The surface this nanobody covers on its target, a bacterial heterodisulfide reductase subunit A-like protein, is built from loops and parts of helices, with nonpolar side chains among charged ones. All structures and binding effects described here are predicted by computation, not measured by experiment.

Target sequence: MKKKAILMCSCSFACPSMVNLNFPTFIERVRLEIPHDYMVVHPRLCETNGEALMEDLLKKDGVVYVTAACKIEKQAKLLRDGFQRAGVPMDTHTWKPVSIQFKNTEQAFEDVKKAVEEAGT

Starting nanobody: EVQLVESGGGLVQPGGSLRLSCAASGFTFSDYDMSWVRQAPGKGLEWVATIEDDEDDKDYVDSVKGRFTISRDNAKKSLYLQMNSLRAEDTAVYYCAKHPDSYSIKEYRGQGTLVTVSS

Computed backbone of the complex, before any changes:
Amino acid sequence: MKKKAILMCSCSFACPSMVNLNFPTFIERVRLEIPHDYMVVHPRLCETNGEALMEDLLKKDGVVYVTAACKIEKQAKLLRDGFQRAGVPMDTHTWKPVSIQFKNTEQAFEDVKKAVEEAGT
Amino acid sequence: EVQLVESGGGLVQPGGSLRLSCAASGFTFSDYDMSWVRQAPGKGLEWVATIEDDEDDKDYVDSVKGRFTISRDNAKKSLYLQMNSLRAEDTAVYYCAKHPDSYSIKEYRGQGTLVTVSS
Repeated sequence: MKKKAILMCSCSFACPSMVNLNFPTFIERVRLEIPHDYMVVHPRLCETNGEALMEDLLKKDGVVYVTAACKIEKQAKLLRDGFQRAGVPMDTHTWKPVSIQFKNTEQAFEDVKKAVEEAGT
Repeated sequence: EVQLVESGGGLVQPGGSLRLSCAASGFTFSDYDMSWVRQAPGKGLEWVATIEDDEDDKDYVDSVKGRFTISRDNAKKSLYLQMNSLRAEDTAVYYCAKHPDSYSIKEYRGQGTLVTVSS
């Protein structure tokens, strides 16, 4: 059974498309209510240090990464180089992106919960 | 200095239409995603719509889909919101918002324009 890592991007708590998402509540609900082996909150996963983090994490075998961040298409574009440098395909076996853009706290929580449940299969 | 100036608000009857405008200055407008957010009397902020710097990629809160259209003119440094089939629940102060960049931790909003939907 693969270990599960949940990475949550807060977008520096400043993104207008996330004003309906209560980040403190979202983070704590995920921590307490969704099973995981690893949890990270990152302010700007799309930046160079977020890409470097993903590249290094992806070298570890036996982990599936749930990334709660911007639109899935943007996540794919911004993280592509990190996957390539790590030699890991961008597919649902190792990576399950979740958009938290445009959502309230309950919607974002339920989407992460679903992604983690699907990662167990 | 970033400046965002909203206009076009007013009093309108249910079912009516308004077009909001936002004039932007103090930054390279075409480099940034832009949003409309609103605040109804006595309520918190609500995200309404976002348009990416690429003028074609748009997203809307469910309650306005099919009624509101966000658009931008990068040459004129302007953001727009066409609001059709207005409802009483759309009553709010509407703000133009610039998404943050790598150098800044804050979003910028203008002073807002009031939209009142009432009989």

Numbering runs sequentially along each chain, without an antibody scheme. At the start, the binder's CDR3 loop rests on target A14 and P16 and hydrogen bonds to target R44. Framework residue W47 lies against target S17 and F102, while acidic residues in CDR1 and CDR2 pair with target K71 and K74. This design is the current lead until a variant outranks it.

## Trial 1: S35N+P100T

There is reason to expect that S35N+P100T makes binding weaker. Binder S35 in CDR1 grazes target P16 and S17, and binder P100 in CDR3 rests on target A14. The variant cannot be placed reliably on the target, so its contacts are unknown, and neither mutation can be blamed alone.

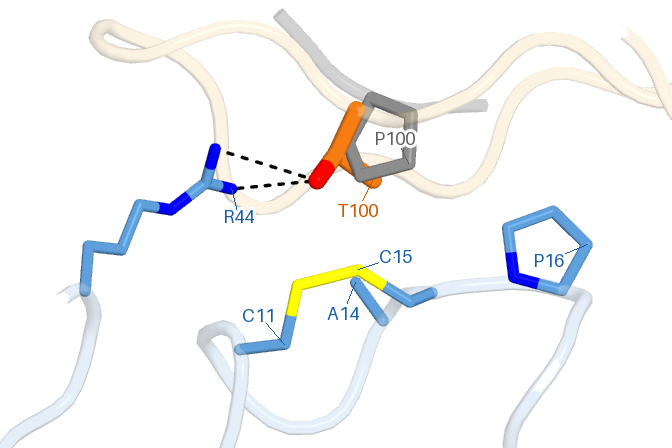
P100T with target C11, A14, C15, P16 and R44, showing the old side chain in gray, the new in orange and target residues in blue. Dashes in these pictures mark polar contacts in a single prediction; the text counts only contacts that most of the models share.

## Trial 2: S102G+I105N

Predicted consequence of S102G+I105N: roughly preserved binding. Both CDR3 positions remain peripheral, 102 near target R44 and E47, and 105 near target S12 and A14. Binder E52 loses its salt bridge to target K74 without evident net cost. The current lead stays.

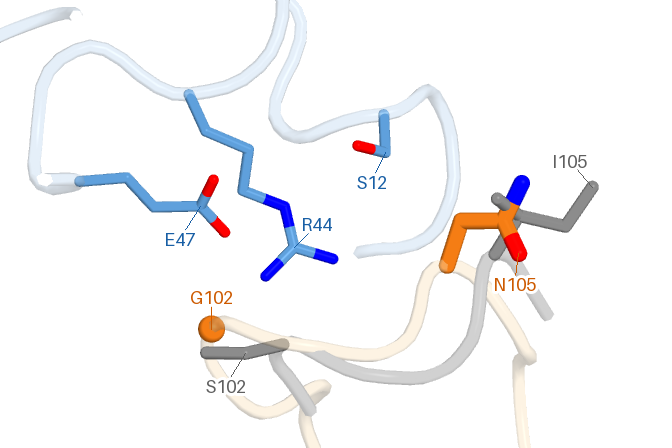
S102G+I105N with target S12, R44 and E47.

## Trial 3: D59Y+S102R

Bearing D59Y+S102R, the binder is predicted to bind more strongly. In CDR2, Y59 still lies against target F102 but gives up the aspartate's salt bridge to target K71. Binder R102 reaches much farther than serine, pairing with target E51, touching target C46 and hydrogen bonding to that cysteine's backbone. Some polar contacts disappear elsewhere, including the bridge from binder D57 to target K71. Both mutations carry forward.

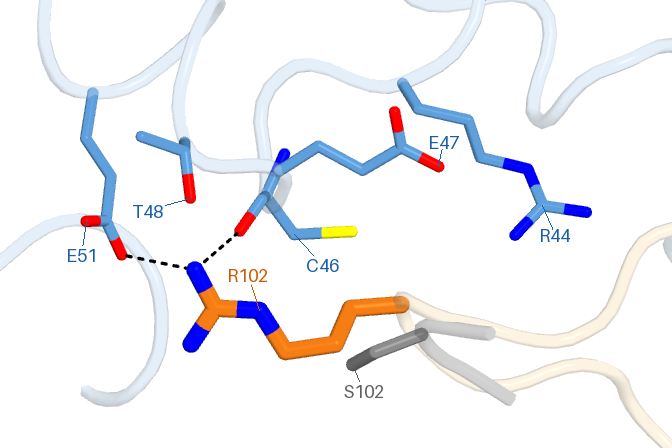
S102R with target R44, C46, E47, T48 and E51, the old binder superposed on the new pose.

## Trial 4: R102S

What is modeled here is R102S, and it appears to impair binding. Serine makes a backbone hydrogen bond to target R44 but loses target C46 and E51. Because binder Y59 remains, this reversal isolates a contribution from the arginine, probably through its length and positive charge. R102 stays.

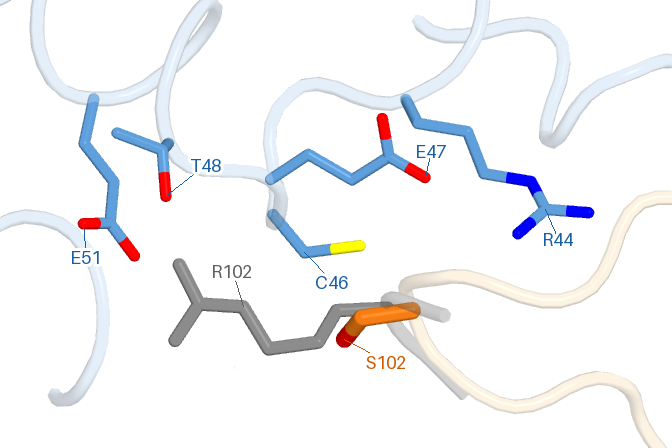
R102S with target R44, C46, E47, T48 and E51.

## Trial 5: D33W

There is reason to expect that D33W weakens binding. The CDR1 aspartate forms a salt bridge with target K74, whereas tryptophan only brushes target K71, Q101 and F102. The large ring apparently finds too little packing to repay the lost charge pair, and D33 is kept.

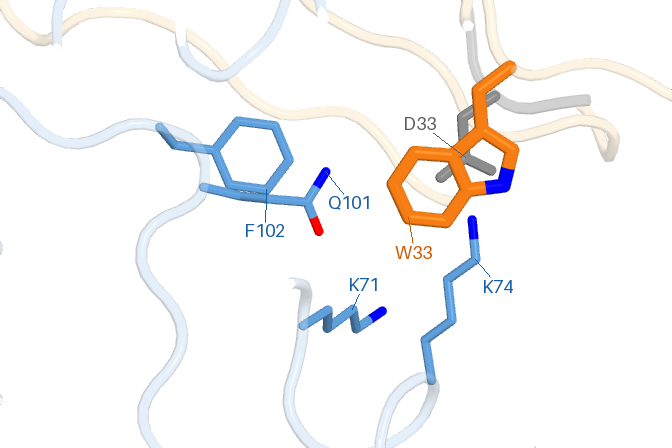
D33W with target K71, K74, Q101 and F102.

## Trial 6: E52Y+K106Y

Computed consequence of E52Y+K106Y: weakened binding. In CDR2, Y52 lies against target K71 and F102 but cannot reproduce the glutamate's salt bridge to that lysine. Binder position 106 only grazes target A14 before and after. The lost charge pair is a plausible cause, although the mutations are not tested separately. Both are dropped.

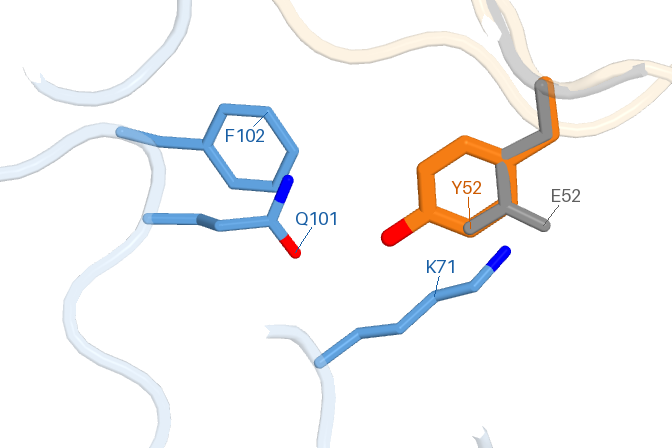
E52Y with target K71, Q101 and F102.

## Trial 7: R102G

Bearing R102G, the binder is expected to bind less strongly. Glycine has no side chain to reach target C46 or E51 and merely skims target R44 and E47. Glycine is tolerated in trial 2, presumably because the serine it replaces there contributes little. The cost of a mutation depends on what it removes.

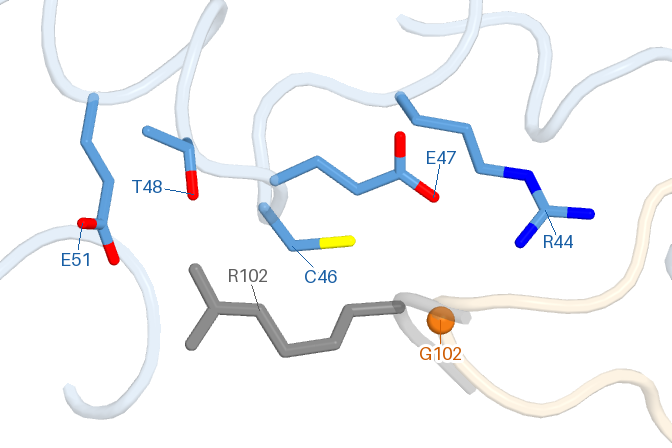
R102G with target R44, C46, E47, T48 and E51.

## Trial 8: P100I

The mutation modeled in this case is P100I, and it appears to impair binding. The proline sits against target A14 and C15, while isoleucine meets target C11 and A14. Binder E52 also loses its packing against target K71. Proline may fit this patch better or help hold CDR3 in shape, and it is retained.

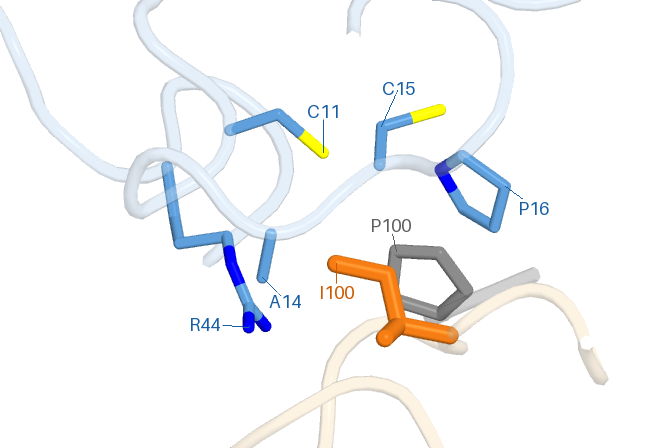
P100I with target C11, A14, C15, P16 and R44.

## Trial 9: H99D

There is reason to expect that H99D makes binding stronger. The CDR3 histidine rests on target P16, whereas aspartate only lightly touches target C15, P16 and K74. Binder Y103 gains a hydrogen bond to target T48. A smaller side chain may let the loop settle, and a negative charge may suit the nearby lysine even without a salt bridge. This becomes the current lead.

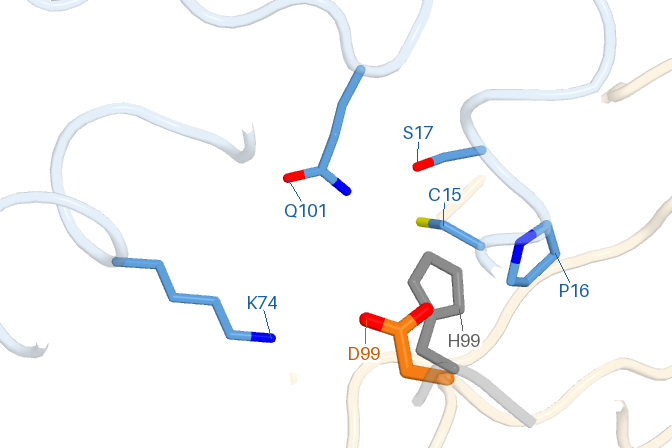
H99D with target C15, P16, S17, K74 and Q101.

## Trial 10: R102G alongside D99

Predicted consequence of R102G in the new lead: greatly weakened binding. The mutation again removes the side chain that engages target C46 and E51, and now no dependable model of the complex emerges. Binder D99 evidently does not make up for the arginine, which stays.

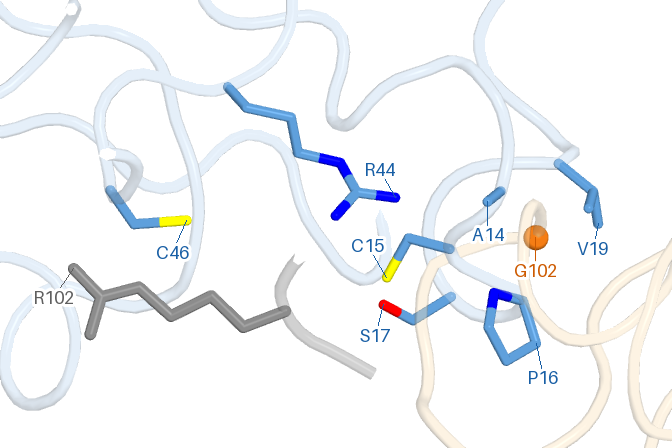
R102G, the variant superposed on the earlier design's pose, with target A14, C15, P16, S17, V19, R44 and C46.

## Trial 11: S104Y

Bearing S104Y, the binder is predicted to bind less strongly. Binder S104 in CDR3 makes a backbone hydrogen bond to target R44, while tyrosine has only glancing contact with target R44 and E47. Its bulk may shift the backbone out of bonding position. Serine is kept.

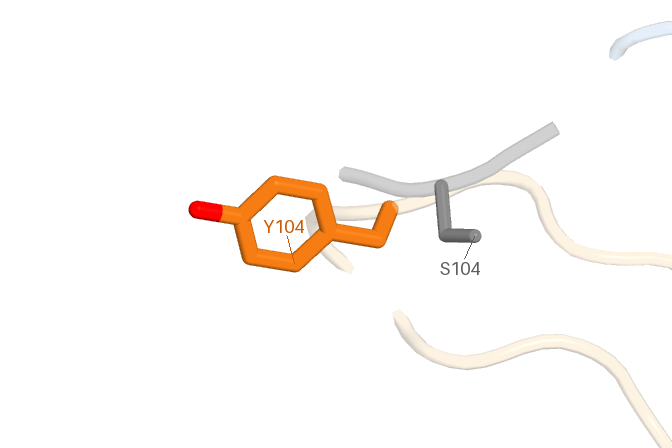
S104Y, with no target residue close enough to be drawn.

## Trial 12: E107M

What is modeled here is E107M, and it appears to enhance binding. The CDR3 glutamate lies against target A14, and methionine extends this contact to target P16. A flexible, uncharged side chain plausibly suits these nonpolar residues better than a carboxylate. Binder R102 loses its contacts with target C46 and E51, so those particular interactions are not indispensable in every design. M107 carries forward.

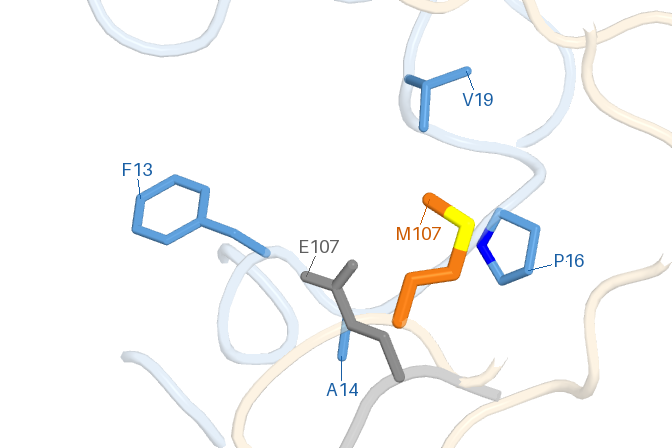
E107M with target F13, A14, P16 and V19.

## Trial 13: Y59D+D99H

There is reason to expect that Y59D+D99H, which restores two starting residues, makes binding weaker. Binder D59 regains its salt bridge to target K71, and H99 returns to target P16. Meanwhile, binder W47 loses contact with that proline, and binder D33 switches from target K71, its partner in the current lead, to K74. The result agrees with trial 9 but does not isolate position 59. Y59 and D99 stay.

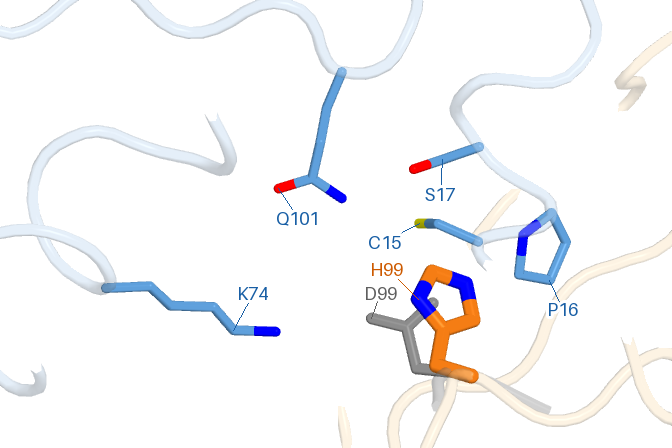
D99H with target C15, P16, S17, K74 and Q101.

## Trial 14: A97S+I105L

Expected consequence of A97S+I105L: roughly preserved binding. At the base of CDR3, serine rests on target P16 as alanine does, probably because both are small. Leucine, like isoleucine, hardly reaches target S12. Neither mutation is adopted.

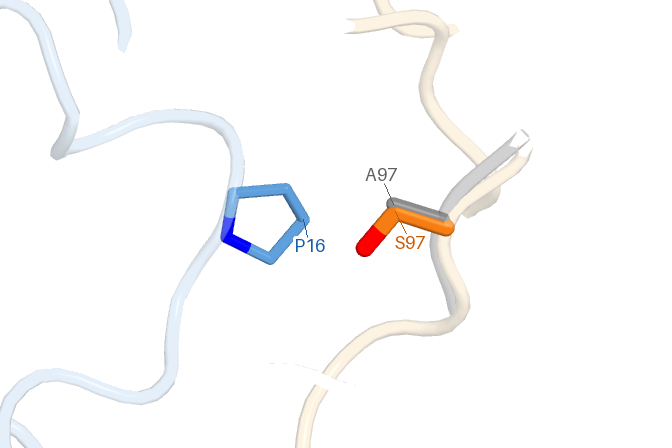
A97S with target P16.

## Trial 15: D99Y

Bearing D99Y, the binder is predicted to hold the target less strongly. Tyrosine gains packing against target C15, but binder W47 loses target P16 and binder D33 loses its bridge to target K71. Histidine and tyrosine both trail aspartate here, suggesting that a ring crowds neighboring contacts or that the negative charge matters. D99 remains.

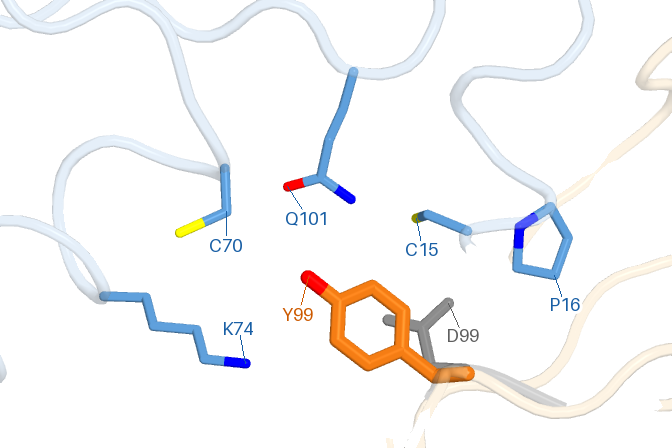
D99Y with target C15, P16, C70, K74 and Q101.

## Trial 16: I105V

The modeled mutation is I105V, and it appears to leave binding essentially unaffected. Either side chain only skims target S12, as befits a position at the edge of the interface. Binder W47 loses contact with target P16 here too, so that loss alone is unlikely to explain trials 13 and 15. The current lead stays.

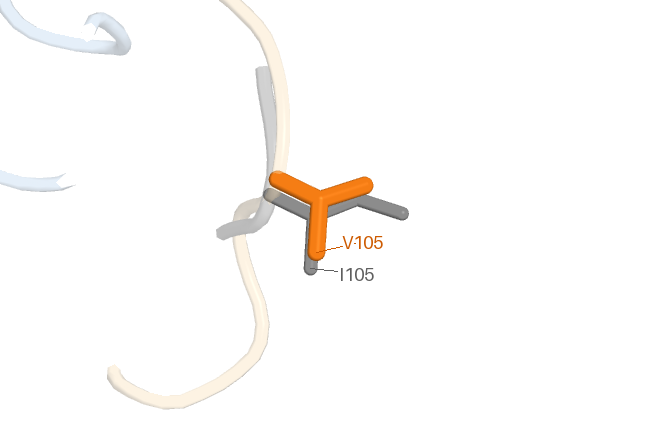
I105V, with no target residue near enough to be drawn.

## What this target wants

The best design is that of trial 12. It carries D59Y+H99D+S102R+E107M, has a confidently modeled interface, and is predicted to bind far better than the start.

Final nanobody: EVQLVESGGGLVQPGGSLRLSCAASGFTFSDYDMSWVRQAPGKGLEWVATIEDDEDDKYYVDSVKGRFTISRDNAKKSLYLQMNSLRAEDTAVYYCAKDPDRYSIKMYRGQGTLVTVSS

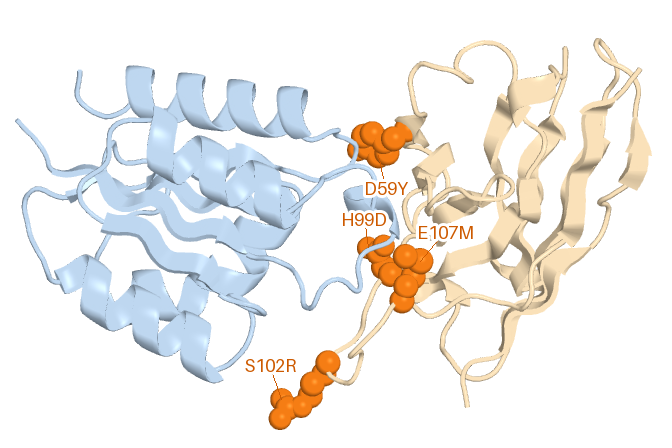
The whole final complex, with the target pale blue, the binder pale orange and side chains that differ from the start as orange spheres.

The predictions favor a mostly nonpolar cover over target A14, C15 and P16, supplied by binder S35, V37, W47, A97, P100 and M107. Proline is preferred to isoleucine at 100, and methionine to glutamate at 107. Binder W47, T50 and Y59 gather around target F102, although the tyrosine's own benefit is not established.

Around this core, the predictions favor complementary charge: binder D33 and E52 pair with target K71, and the small, acidic D99 lies near target K74. Binder D101 and S104 hold target R44 through backbone hydrogen bonds. Arginine outranks serine and glycine at binder position 102 wherever they are compared, though its contacts with target C46 and E51 are absent from the final model.

The changes to avoid, on these predictions, are aromatic rings at binder positions 33, 99 and 104, and possibly 52. Position 105 tolerates each substitution tried and 97 accepts serine, but neither shows a predicted gain.